Antibody mutations against the UPF0102 protein SAMN02745702_00354

The target was the UPF0102 protein SAMN02745702_00354, from a bacterium of the order Desulfovibrionales. The sequence used may be one domain of it.

Target sequence: MSAWHVSLGKKGEDLAASYLQTSGFTIESRNWHCPSGELDIVCSQGDLMVFVEVKTRTQGPMSDPRAAVNRGKRARLSRAASEYLSSHEAWCRDCRFDVISIVVPKKGGKPQLEHIENAFQLMTAPGSCAWQPW

The binder was an antibody Fv, a heavy variable domain (H:) paired with a light one (L:). Residues are numbered sequentially along each chain, not by an antibody scheme. Residues without a prefix belong to the target.

Starting design: VH: QVQLLESGGGLVQPGRSLRLSCAASGFEFDYYQMHWVRQPPGKGLEWVSGSDELISKRVYADSVKGRFTISRDSAKNSLHLQMNSLRVEDTALYYCAKVSPNVKVGVPFGIYFDIWGQGTMVTVSS VL: AIRMTQSPSSLSASVGDRVTITCRASQSINKRLNWYQQKPGKAPNLLIYAASSLESGVPSRFSGSGSGTDFTLTISSLQPEDFATYYCQQNLGYSWTFGGGTKVEIK

Predicted complex (target, then binder):
């Protein structure tokens, strides 16, 4: 990956965070790490906790945004989300996973952002208190 | 090096139209929200309209909705405000303003107008 | 739209005075509140964002506090360059309303 592509990924996460803030979400955490994985953005709206995966790409043959988070990735995100909830004592909050897809044009022109709410179900961790899959 | 330069103001009669322009330079124009804010002489700031091209969103204050249209020309890096059916109460100094580049780490609500132009004066009188 | 009520509308103070300006939102906006300073003939400049975070280059005599509906801007020791008009501004959503302003004048 060139330095330009690394910068594009950071740019996309910043755009997603700005979009979420403007849309009424509160940003709780960004780039949160644990041994089980990483969460791009953790945000909330009222009592709802939302885990957001950000996908940034240059314009070209586009993969389906839903396909960008395969089963293996969903499992890792679910484990990371469970660890986040545990470490922040947020066990019984309603949660969901969203995907934000950002396409940046190669030459002049405007970027496009798509926010896919409820993009996939959280895989329930064993022993979770009152956790609901949605 | 980030600059915003408004133009297109002037003296017009009620009921007429005017088109304001804001030339932008020094940043990736289509990546940021851009807004119009006005200030009537001797009075406070009033938000007028905003544009977020990332999601194709355009919003307007109730006082101007249906009369004003915000738009962008990405090829020229310019923001525009088409003002139709002008009224005396639209008399103001019109600023264009850029929203800050992103949310800072550890500060979840850090969105504000970081760059303003010098303004262009619109006077609506008979 | 969220109404922002700012008080006082004007005040007179001497250099060295502690100045307090308040801003009230018509509904909870959490910490989505900015403070701007405007000098005559100039565009506004950001002082405080996120209710209490000081923008780079702004003197430490400025501070902000509050959350929800009630917010305060404080100038701990007024300086000659602080005579200006101050505005609060909410940024919940896309309709970004301003308070009516507080003009700080020399006594």
């Amino acid at each position: 990956m060139s330095a330009w592509h690394v910068s594009l990924g950071k740019k996309g996460e910043d755009l997603a965070a700005s979009y979420l803030q403007t849309s009424g979400f509160t940003i709780e955490s960004r780039n949160w790490h644990c041994p089980s994985g990483e969460l791009d953005i953790v945000c909330s709206q009222g009592d709802l906790m939302v885990f957001v995966e950000v996908k940034t790409r240059t314009q070209g043959p586009m993969s389906d945004p839903r396909a960008a988070v395969n089963r293996g990735k969903r499992a890792r995100l679910s484990r990371a989300a469970s660890e986040y909830l545990s470490s922040h004592e947020a066990w019984c909050r309603d949660c969901r996973f969203d995907v934000i897809s950002i396409v940046v044009p190669k030459k002049g022109g405007k970027p496009q952002l798509e926010h896919i709410e409820n993009a996939f179900q959280l895989m329930t961790a064993p022993g979770s208190c009152a956790w609901q899959p949605w | 090096q980030v600059q915003l330069l408004e133009s297109g103001g002037g003296l017009v009669q009620p009921g007429r139209s005017l088109r304001l322009s804001c030339a932008a330079s020094g940043f990736e124009f289509d990546y940021y929200q851009m807004h119009w804010v006005r200030q009537p002489p001797g009075k406070g700031l009033e938000w007028v309209s905003g544009s977020d091209e990332l999601i194709s969103k355009r919003v307007y204050a109730d006082s101007v909705k249906g009369r004003f249209t915000i738009s962008r020309d990405s090829a020229k890096n310019s923001l525009h405000l088409q003002m139709n059916s002008l009224r005396v109460e639209d008399t103001a100094l019109y600023y264009c303003a850029k929203v800050s580049p992103n949310v800072k780490v550890g500060v979840p609500f850090g969105i504000y107008f970081d760059i303003w132009g010098q303004g262009t004066m619109v006077t609506v009188s008979s | 739209a969220i109404r922002m009520t700012q008080s006082p509308s004007s005040l007179s103070a001497s250099v060295g005075d502690r100045v307090t300006i308040t801003c009230r939102a018509s509904q909870s906006i959490n910490k989505r509140l900015n403070w701007y300073q405007q000098k005559p003939g100039k565009a506004p400049n950001l002082l405080i964002y996120a209710a209490s975070s000081l923008e780079s280059g702004v003197p430490s005599r400025f501070s902000g506090s509050g959350s929800g509906t009630d917010f305060t801007l404080t100038i701990s020791s007024l300086q000659p360059e602080d005579f200006a008009t101050y505005y609060c501004q909410q940024n919940l959503g896309y309709s970004w309303t301003f308070g009516g302003g507080t003009k700080v004048e020399i006594k």

Every structure and every outcome below was computed; nothing was measured in the laboratory.

The starting design was modelled against a helix-and-strand surface of the target, greasy in the middle and edged with lysines. In the first heavy-chain loop, H:Glu28 formed a salt bridge with Lys11, H:Tyr32 hydrogen-bonded to the same lysine, and H:Tyr31 lay against Lys11, Leu15, Val104 and Pro111. H:Asp30 sat against Lys110 and Pro111, and H:Gln33 hydrogen-bonded to Thr22. In the second loop, H:Glu53 paired with Lys110, while H:Leu54 and H:Ile55 covered Leu15, Tyr19, Pro111 and Leu113. The third loop placed H:Asn102 by Asp14, H:Val103 by Ala17 and Gln21, H:Phe109 by Thr26, and H:Ile111 by Ser18 and Gln21. The light chain contributed less: L:Arg32, L:Gly93 and L:Tyr94 met the stretch from Thr22 to Phe25.

1. The first round combined H:leucine 54 to isoleucine with L:tyrosine 94 to tryptophan. The pair was inferior by the score, and the starting design was kept. H:Leu54 had filled a space between Leu15, Pro111 and Leu113, and its backbone had hydrogen-bonded to that of Leu113; L:Tyr94 had rested on Thr22. Neither new side chain was placed reliably, so the fault cannot be assigned to one of them.

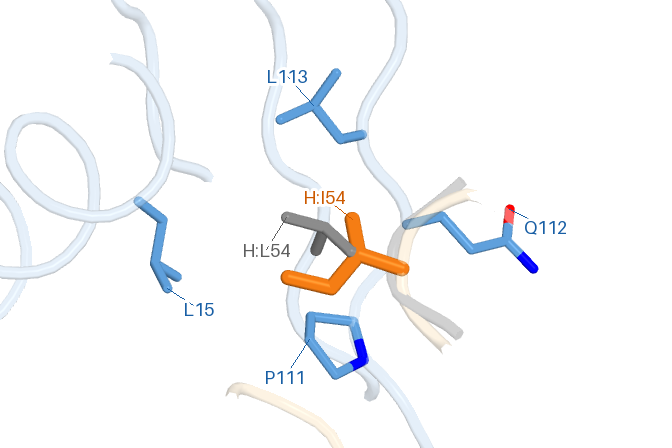
Close-up of H:leucine 54 to isoleucine, with the old side chain in gray, the new one in orange and target residues Leu15, Pro111, Gln112 and Leu113 in blue. These views use one predicted model apiece and draw its polar contacts as dashes; the description keeps to bonds found in a majority of the models.

2. Next came H:tyrosine 32 to phenylalanine, made alone. Predicted affinity decreased, and the starting design remained the best. The mutation removed only a hydroxyl group, and with it the means of hydrogen bonding to Lys11 through this side chain. That loss probably explains the result, although the variant's own contacts could not be read with confidence.

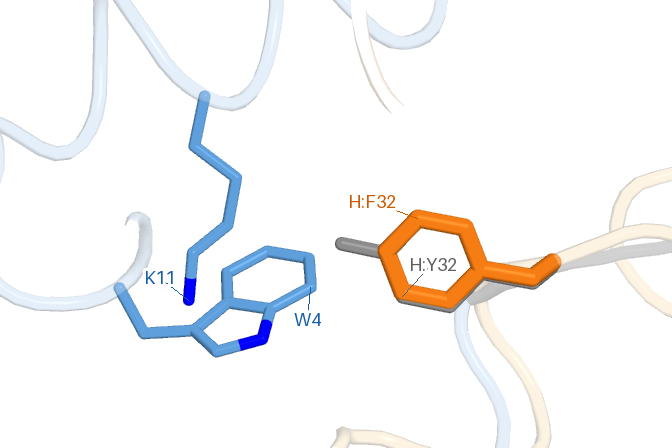
Close-up of H:tyrosine 32 to phenylalanine, with target residues Trp4 and Lys11.

3. Two mutations were then made together, H:tyrosine 31 to tryptophan and H:asparagine 102 to aspartate. The predicted effect was negative, so neither was carried forward. H:Tyr31 had touched Lys11, Leu15, Val104 and Pro111, and H:Asn102 had hydrogen-bonded to Asp14. An aspartate there would set one negative charge near another, a likely handicap, but the larger tryptophan may equally have contributed.

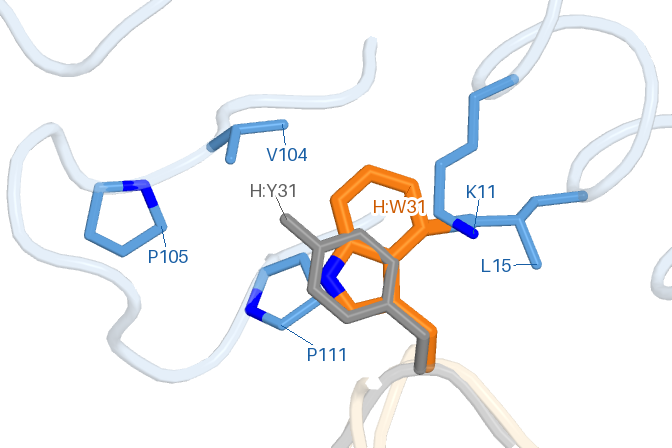
Close-up of H:tyrosine 31 to tryptophan, with target residues Lys11, Leu15, Val104, Pro105 and Pro111.

4. H:isoleucine 111 to valine followed. It was predicted to boost binding and became the best design so far. The shorter side chain kept its contact with Gln21 and gave up the one with Ser18, which H:Pro101 now covered. H:Val103 moved from Gln21 to Asp14, and H:Ser74 gained Lys110. Perhaps the smaller residue let the third loop settle better.

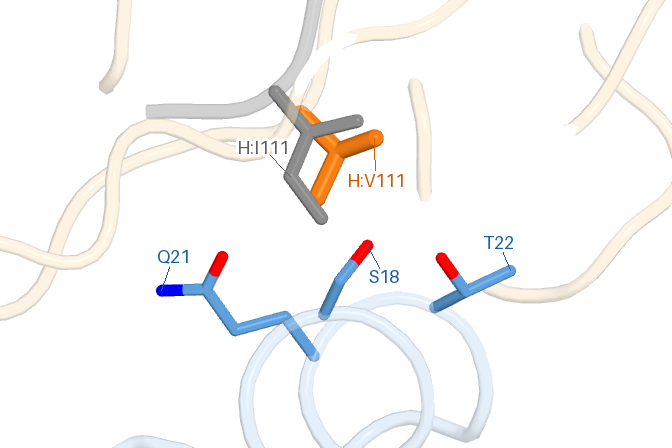
Close-up of H:isoleucine 111 to valine, with target residues Ser18, Gln21 and Thr22.

5. In the same loop, H:valine 105 to proline was superior by the score and replaced the best design so far. The valine had only brushed Arg30, and the proline made no lasting contact of its own. The changes lay elsewhere: H:Phe109 gained Ala17 and Ser18, and H:Tyr32 now lay on Leu15, while H:Val103 lost Ala17 and its backbone hydrogen bond to Arg30. Proline stiffens a backbone, which may have favored this arrangement of the loop.

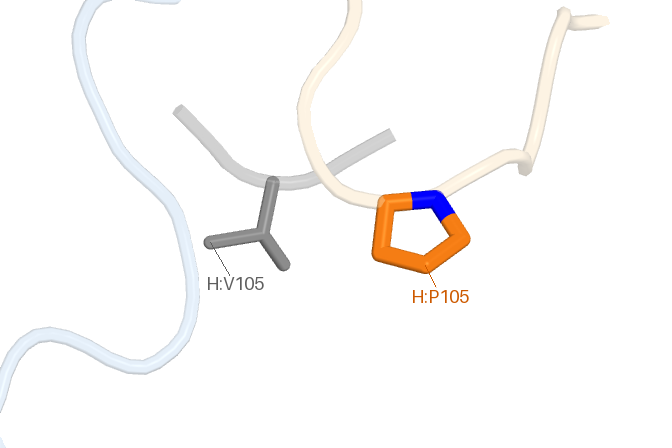
Close-up of H:valine 105 to proline, with the old binder laid onto the new pose and no target residue close enough to be drawn.

6. H:phenylalanine 109 to glutamine was predicted to diminish binding, and the proline design stayed in place. The phenylalanine had been surrounded by Ala17, Ser18, Gln21 and Ile27; the glutamine kept only Ile27, and H:Val111 lost Ser18 as well. A polar side chain probably made a poor substitute for an aromatic ring in this largely greasy spot.

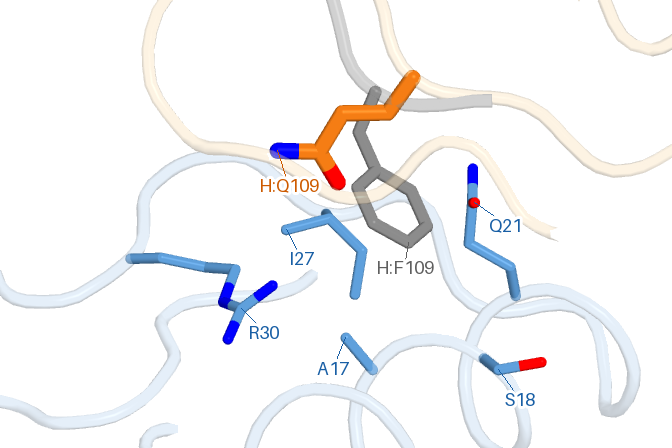
Close-up of H:phenylalanine 109 to glutamine, with target residues Ala17, Ser18, Gln21, Ile27 and Arg30.

7. With H:aspartate 30 to serine and L:leucine 92 to phenylalanine introduced together, predicted affinity decreased sharply, and both were dropped. H:Asp30 had rested on Pro111, next to Lys110, whereas L:Leu92 had made only glancing contact with Gly24. Losing a negative charge near a lysine could have hurt, but the two mutations were never separated and neither new residue was placed dependably.

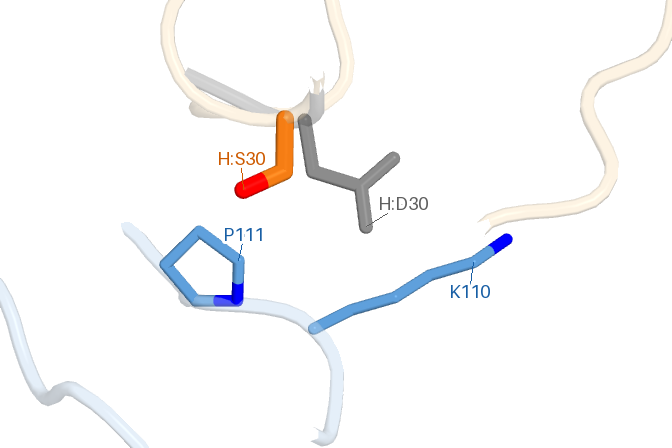
Close-up of H:aspartate 30 to serine, with the variant laid onto the earlier design's pose and target residues Lys110 and Pro111.

8. The next pair was H:serine 56 to aspartate and H:valine 103 to leucine. It proved far inferior by the score, and the best design so far was unchanged. H:Ser56 had grazed Gln112, a contact the aspartate did not hold. H:Leu103 still touched Asp14, as the valine had. Elsewhere, H:Tyr31 lost Val104 and L:Asn30 gained a hydrogen bond to Thr26. These modest shifts do not account for so large a drop, nor do they show which mutation caused it.

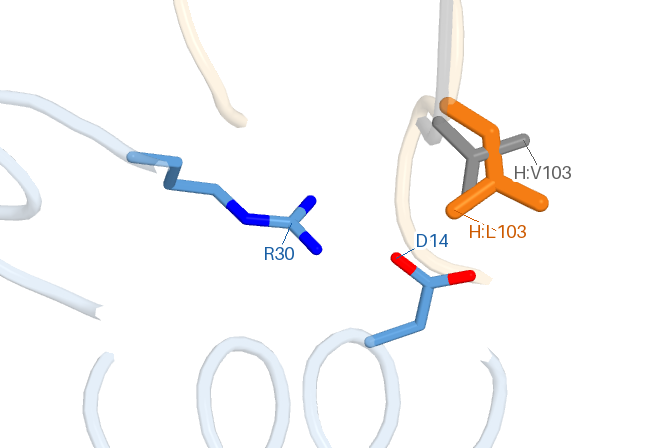
Close-up of H:valine 103 to leucine, with target residues Asp14 and Arg30.

9. H:serine 56 to asparagine, tested alone, left predicted affinity about where it was, and the serine was retained. The slight touch on Gln112 disappeared without visible cost. The position probably lay too far out to matter much for an uncharged side chain.

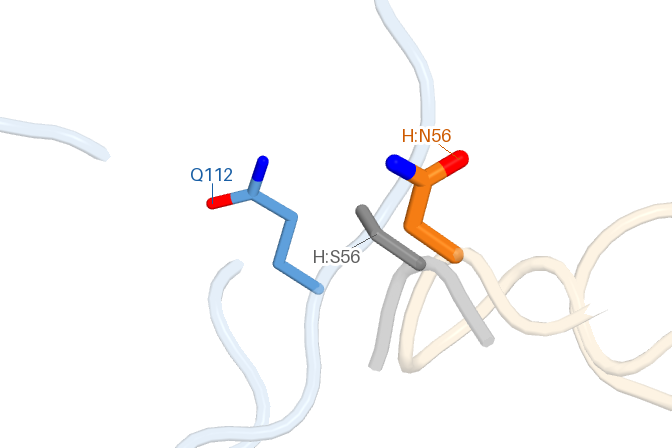
Close-up of H:serine 56 to asparagine, with target residue Gln112.

10. H:leucine 54 to tyrosine had a strongly negative predicted effect, and the leucine stayed. It had been held between Leu15, Pro111 and Leu113, with its backbone bonded to that of Leu113. Tyrosine is bulkier and carries a polar hydroxyl, so it may not have fitted there; no reliable contacts were modelled for it.

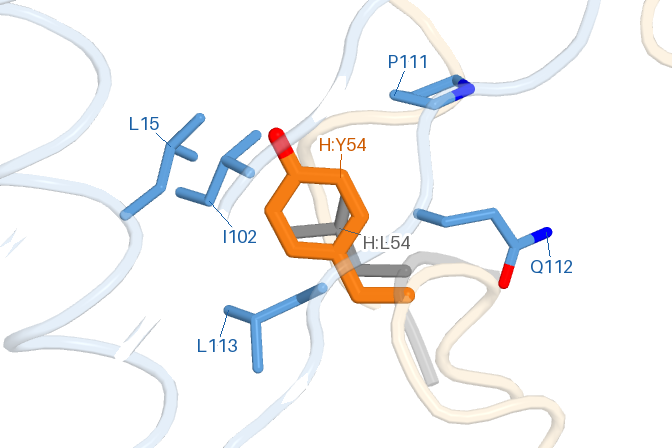
Close-up of H:leucine 54 to tyrosine, with the variant laid onto the earlier design's pose and target residues Leu15, Ile102, Pro111, Gln112 and Leu113.

11. For H:tyrosine 32 to serine, binding was predicted to be greatly diminished, so the tyrosine was kept. In the design then leading, its ring lay on Leu15. Serine retains a hydroxyl but has no ring, and the loss of that greasy surface is the likely reason.

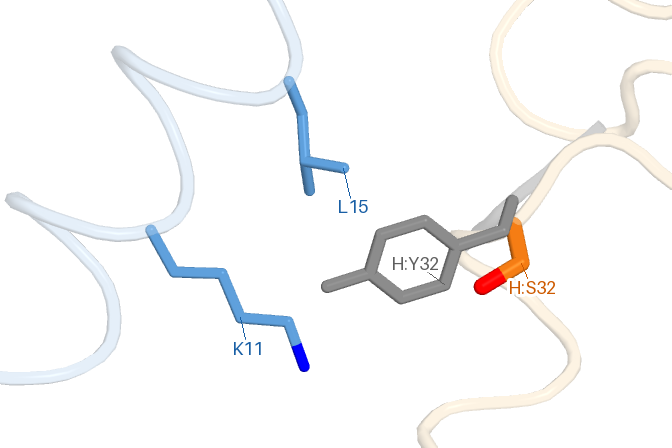
Close-up of H:tyrosine 32 to serine, with the variant laid onto the earlier design's pose and target residues Lys11 and Leu15.

12. H:tyrosine 32 to leucine was paired with H:leucine 54 to phenylalanine. The combination was much inferior by the score, and it was set aside. It disturbed two neighboring contacts at once, the ring on Leu15 and the leucine among Leu15, Pro111 and Leu113. Neither replacement was positioned confidently, and the blame cannot be divided between them.

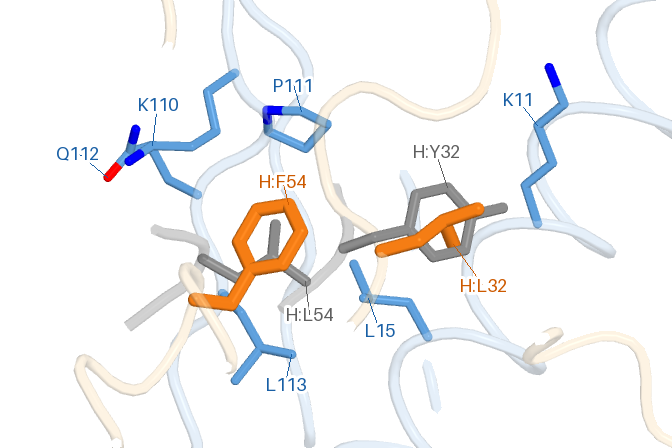
Close-up of H:leucine 54 to phenylalanine and H:tyrosine 32 to leucine, with target residues Lys11, Leu15, Lys110, Pro111, Gln112 and Leu113.

13. H:phenylalanine 109 to tryptophan came next, and predicted affinity fell heavily; the phenylalanine remained. Tryptophan is also aromatic but larger, so the space beside Ala17, Ser18, Gln21 and Ile27 was perhaps too small for it. No dependable placement was modelled.

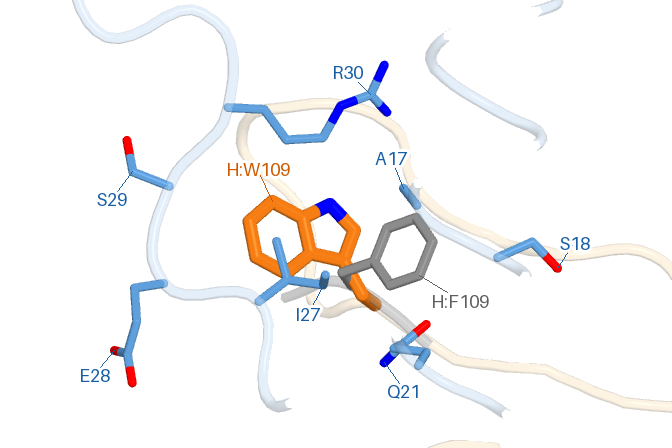
Close-up of H:phenylalanine 109 to tryptophan, with target residues Ala17, Ser18, Gln21, Ile27, Glu28, Ser29 and Arg30.

14. At the same position, H:phenylalanine 109 to arginine was again strongly negative in its predicted effect, and it was not adopted. Arginine would bring a positive charge to a site lined by Ala17 and Ile27, where little could repay the cost of burying it. Its contacts, too, were uncertain.

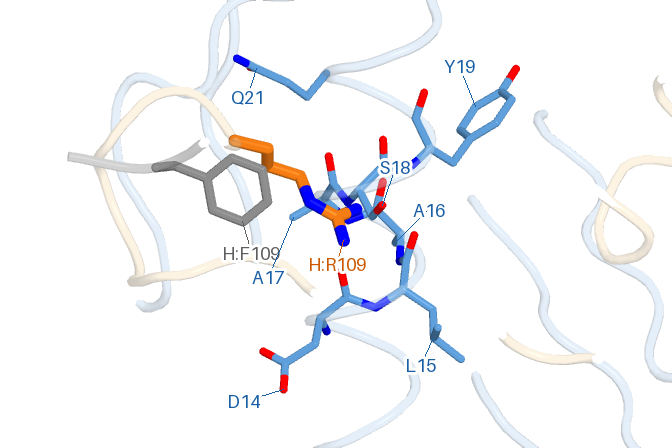
Close-up of H:phenylalanine 109 to arginine, with the variant laid onto the earlier design's pose and target residues Asp14, Leu15, Ala16, Ala17, Ser18, Tyr19 and Gln21.

15. H:isoleucine 55 to valine increased predicted affinity and gave a new best design so far. Both side chains lay on Tyr19 and Leu113, so the contacts do not explain the gain. The slightly smaller residue may simply have fitted better.

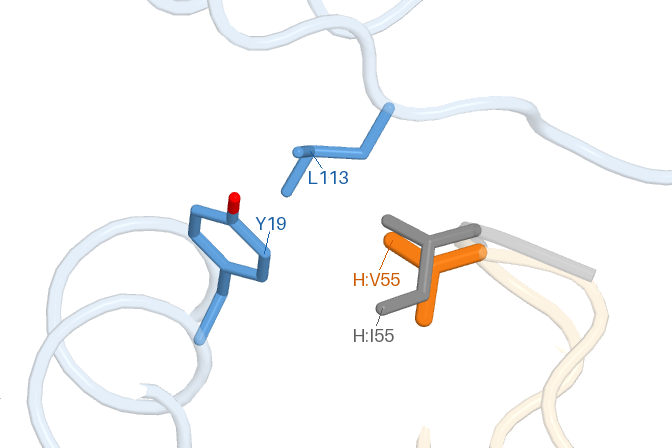
Close-up of H:isoleucine 55 to valine, with target residues Tyr19 and Leu113.

16. L:asparagine 30 to serine made essentially no difference by the score, and the asparagine was kept. It had only skimmed Thr26, and the serine held no lasting contact. So weak an interaction probably had little to lose.

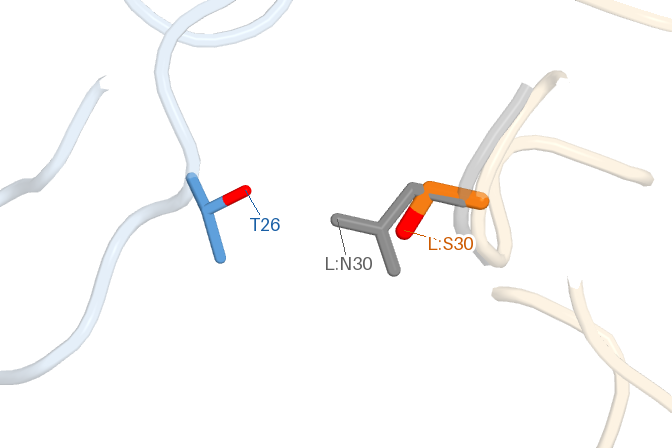
Close-up of L:asparagine 30 to serine, with target residue Thr26.

17. H:valine 103 to threonine and H:glycine 106 to aspartate were made together. The pair was superior by the score and was carried forward. H:Thr103 touched Asp14 more lightly than the valine had, and position 106 met the target steadily neither before nor after. The contacts therefore leave the gain unexplained, and it belongs to the pair.

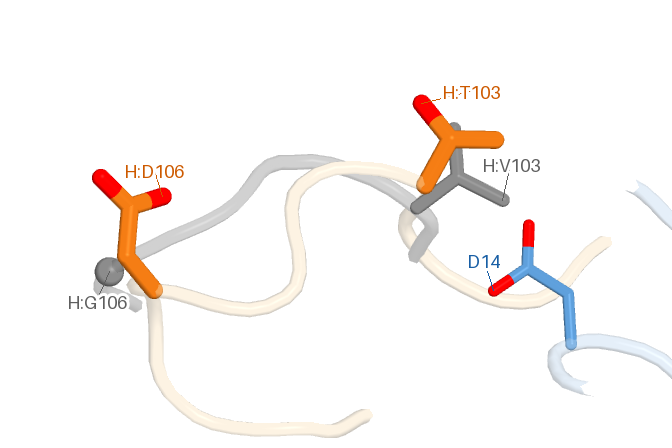
Close-up of H:valine 103 to threonine and H:glycine 106 to aspartate, with target residue Asp14.

This last design was the overall best, predicted to be far superior to the starting one. It carried H:Val55, H:Thr103, H:Pro105, H:Asp106 and H:Val111.

Final design: VH: QVQLLESGGGLVQPGRSLRLSCAASGFEFDYYQMHWVRQPPGKGLEWVSGSDELVSKRVYADSVKGRFTISRDSAKNSLHLQMNSLRVEDTALYYCAKVSPNTKPDVPFGVYFDIWGQGTMVTVSS VL: AIRMTQSPSSLSASVGDRVTITCRASQSINKRLNWYQQKPGKAPNLLIYAASSLESGVPSRFSGSGSGTDFTLTISSLQPEDFATYYCQQNLGYSWTFGGGTKVEIK

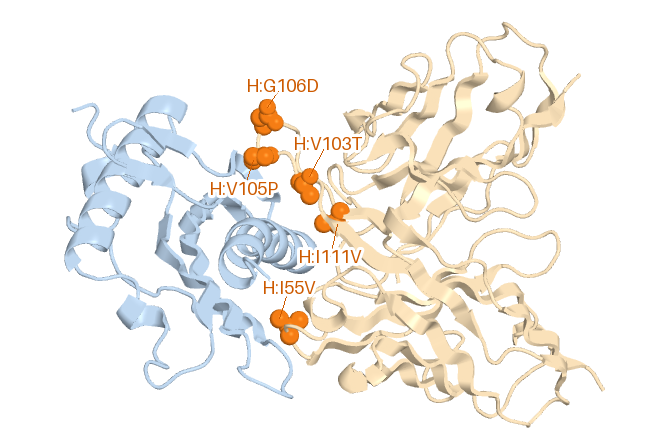
The whole final complex, with the target in pale blue, the binder in pale orange and the side chains that differ from the start as orange spheres.

Its interface was modelled with moderate confidence. H:Tyr31 now reached Trp4, Leu8, Leu15, Ile102 and Pro111, H:Phe109 also touched Arg30, and the backbones of H:Asn102 and H:Lys104 hydrogen-bonded to Arg30.

Taken together, the predictions favored a binder that met this target mainly through its heavy chain. Position H:109 needed phenylalanine: glutamine, arginine and tryptophan all did worse, so polarity, charge and extra bulk are best avoided there. Position H:32 favored tyrosine, with both its ring and its hydroxyl, since phenylalanine and serine each fell short. Leucine suited H:54; tyrosine failed there alone, while isoleucine and phenylalanine failed only in company. Valine was preferred to isoleucine at H:55 and H:111, which suggests compact greasy side chains. Proline helped at H:105, apparently through the loop rather than by direct contact. Threonine at H:103 and aspartate at H:106 are supported only as a pair, and the case against leucine at H:103 is equally entangled with a second mutation. The acids H:Glu28 and H:Glu53 matched Lys11 and Lys110 and seem worth keeping, though neither was tested; H:Arg58, close to Lys110, was an untested clash of like charge. Changes at the rim, such as asparagine at H:56 or serine at L:30, offered little.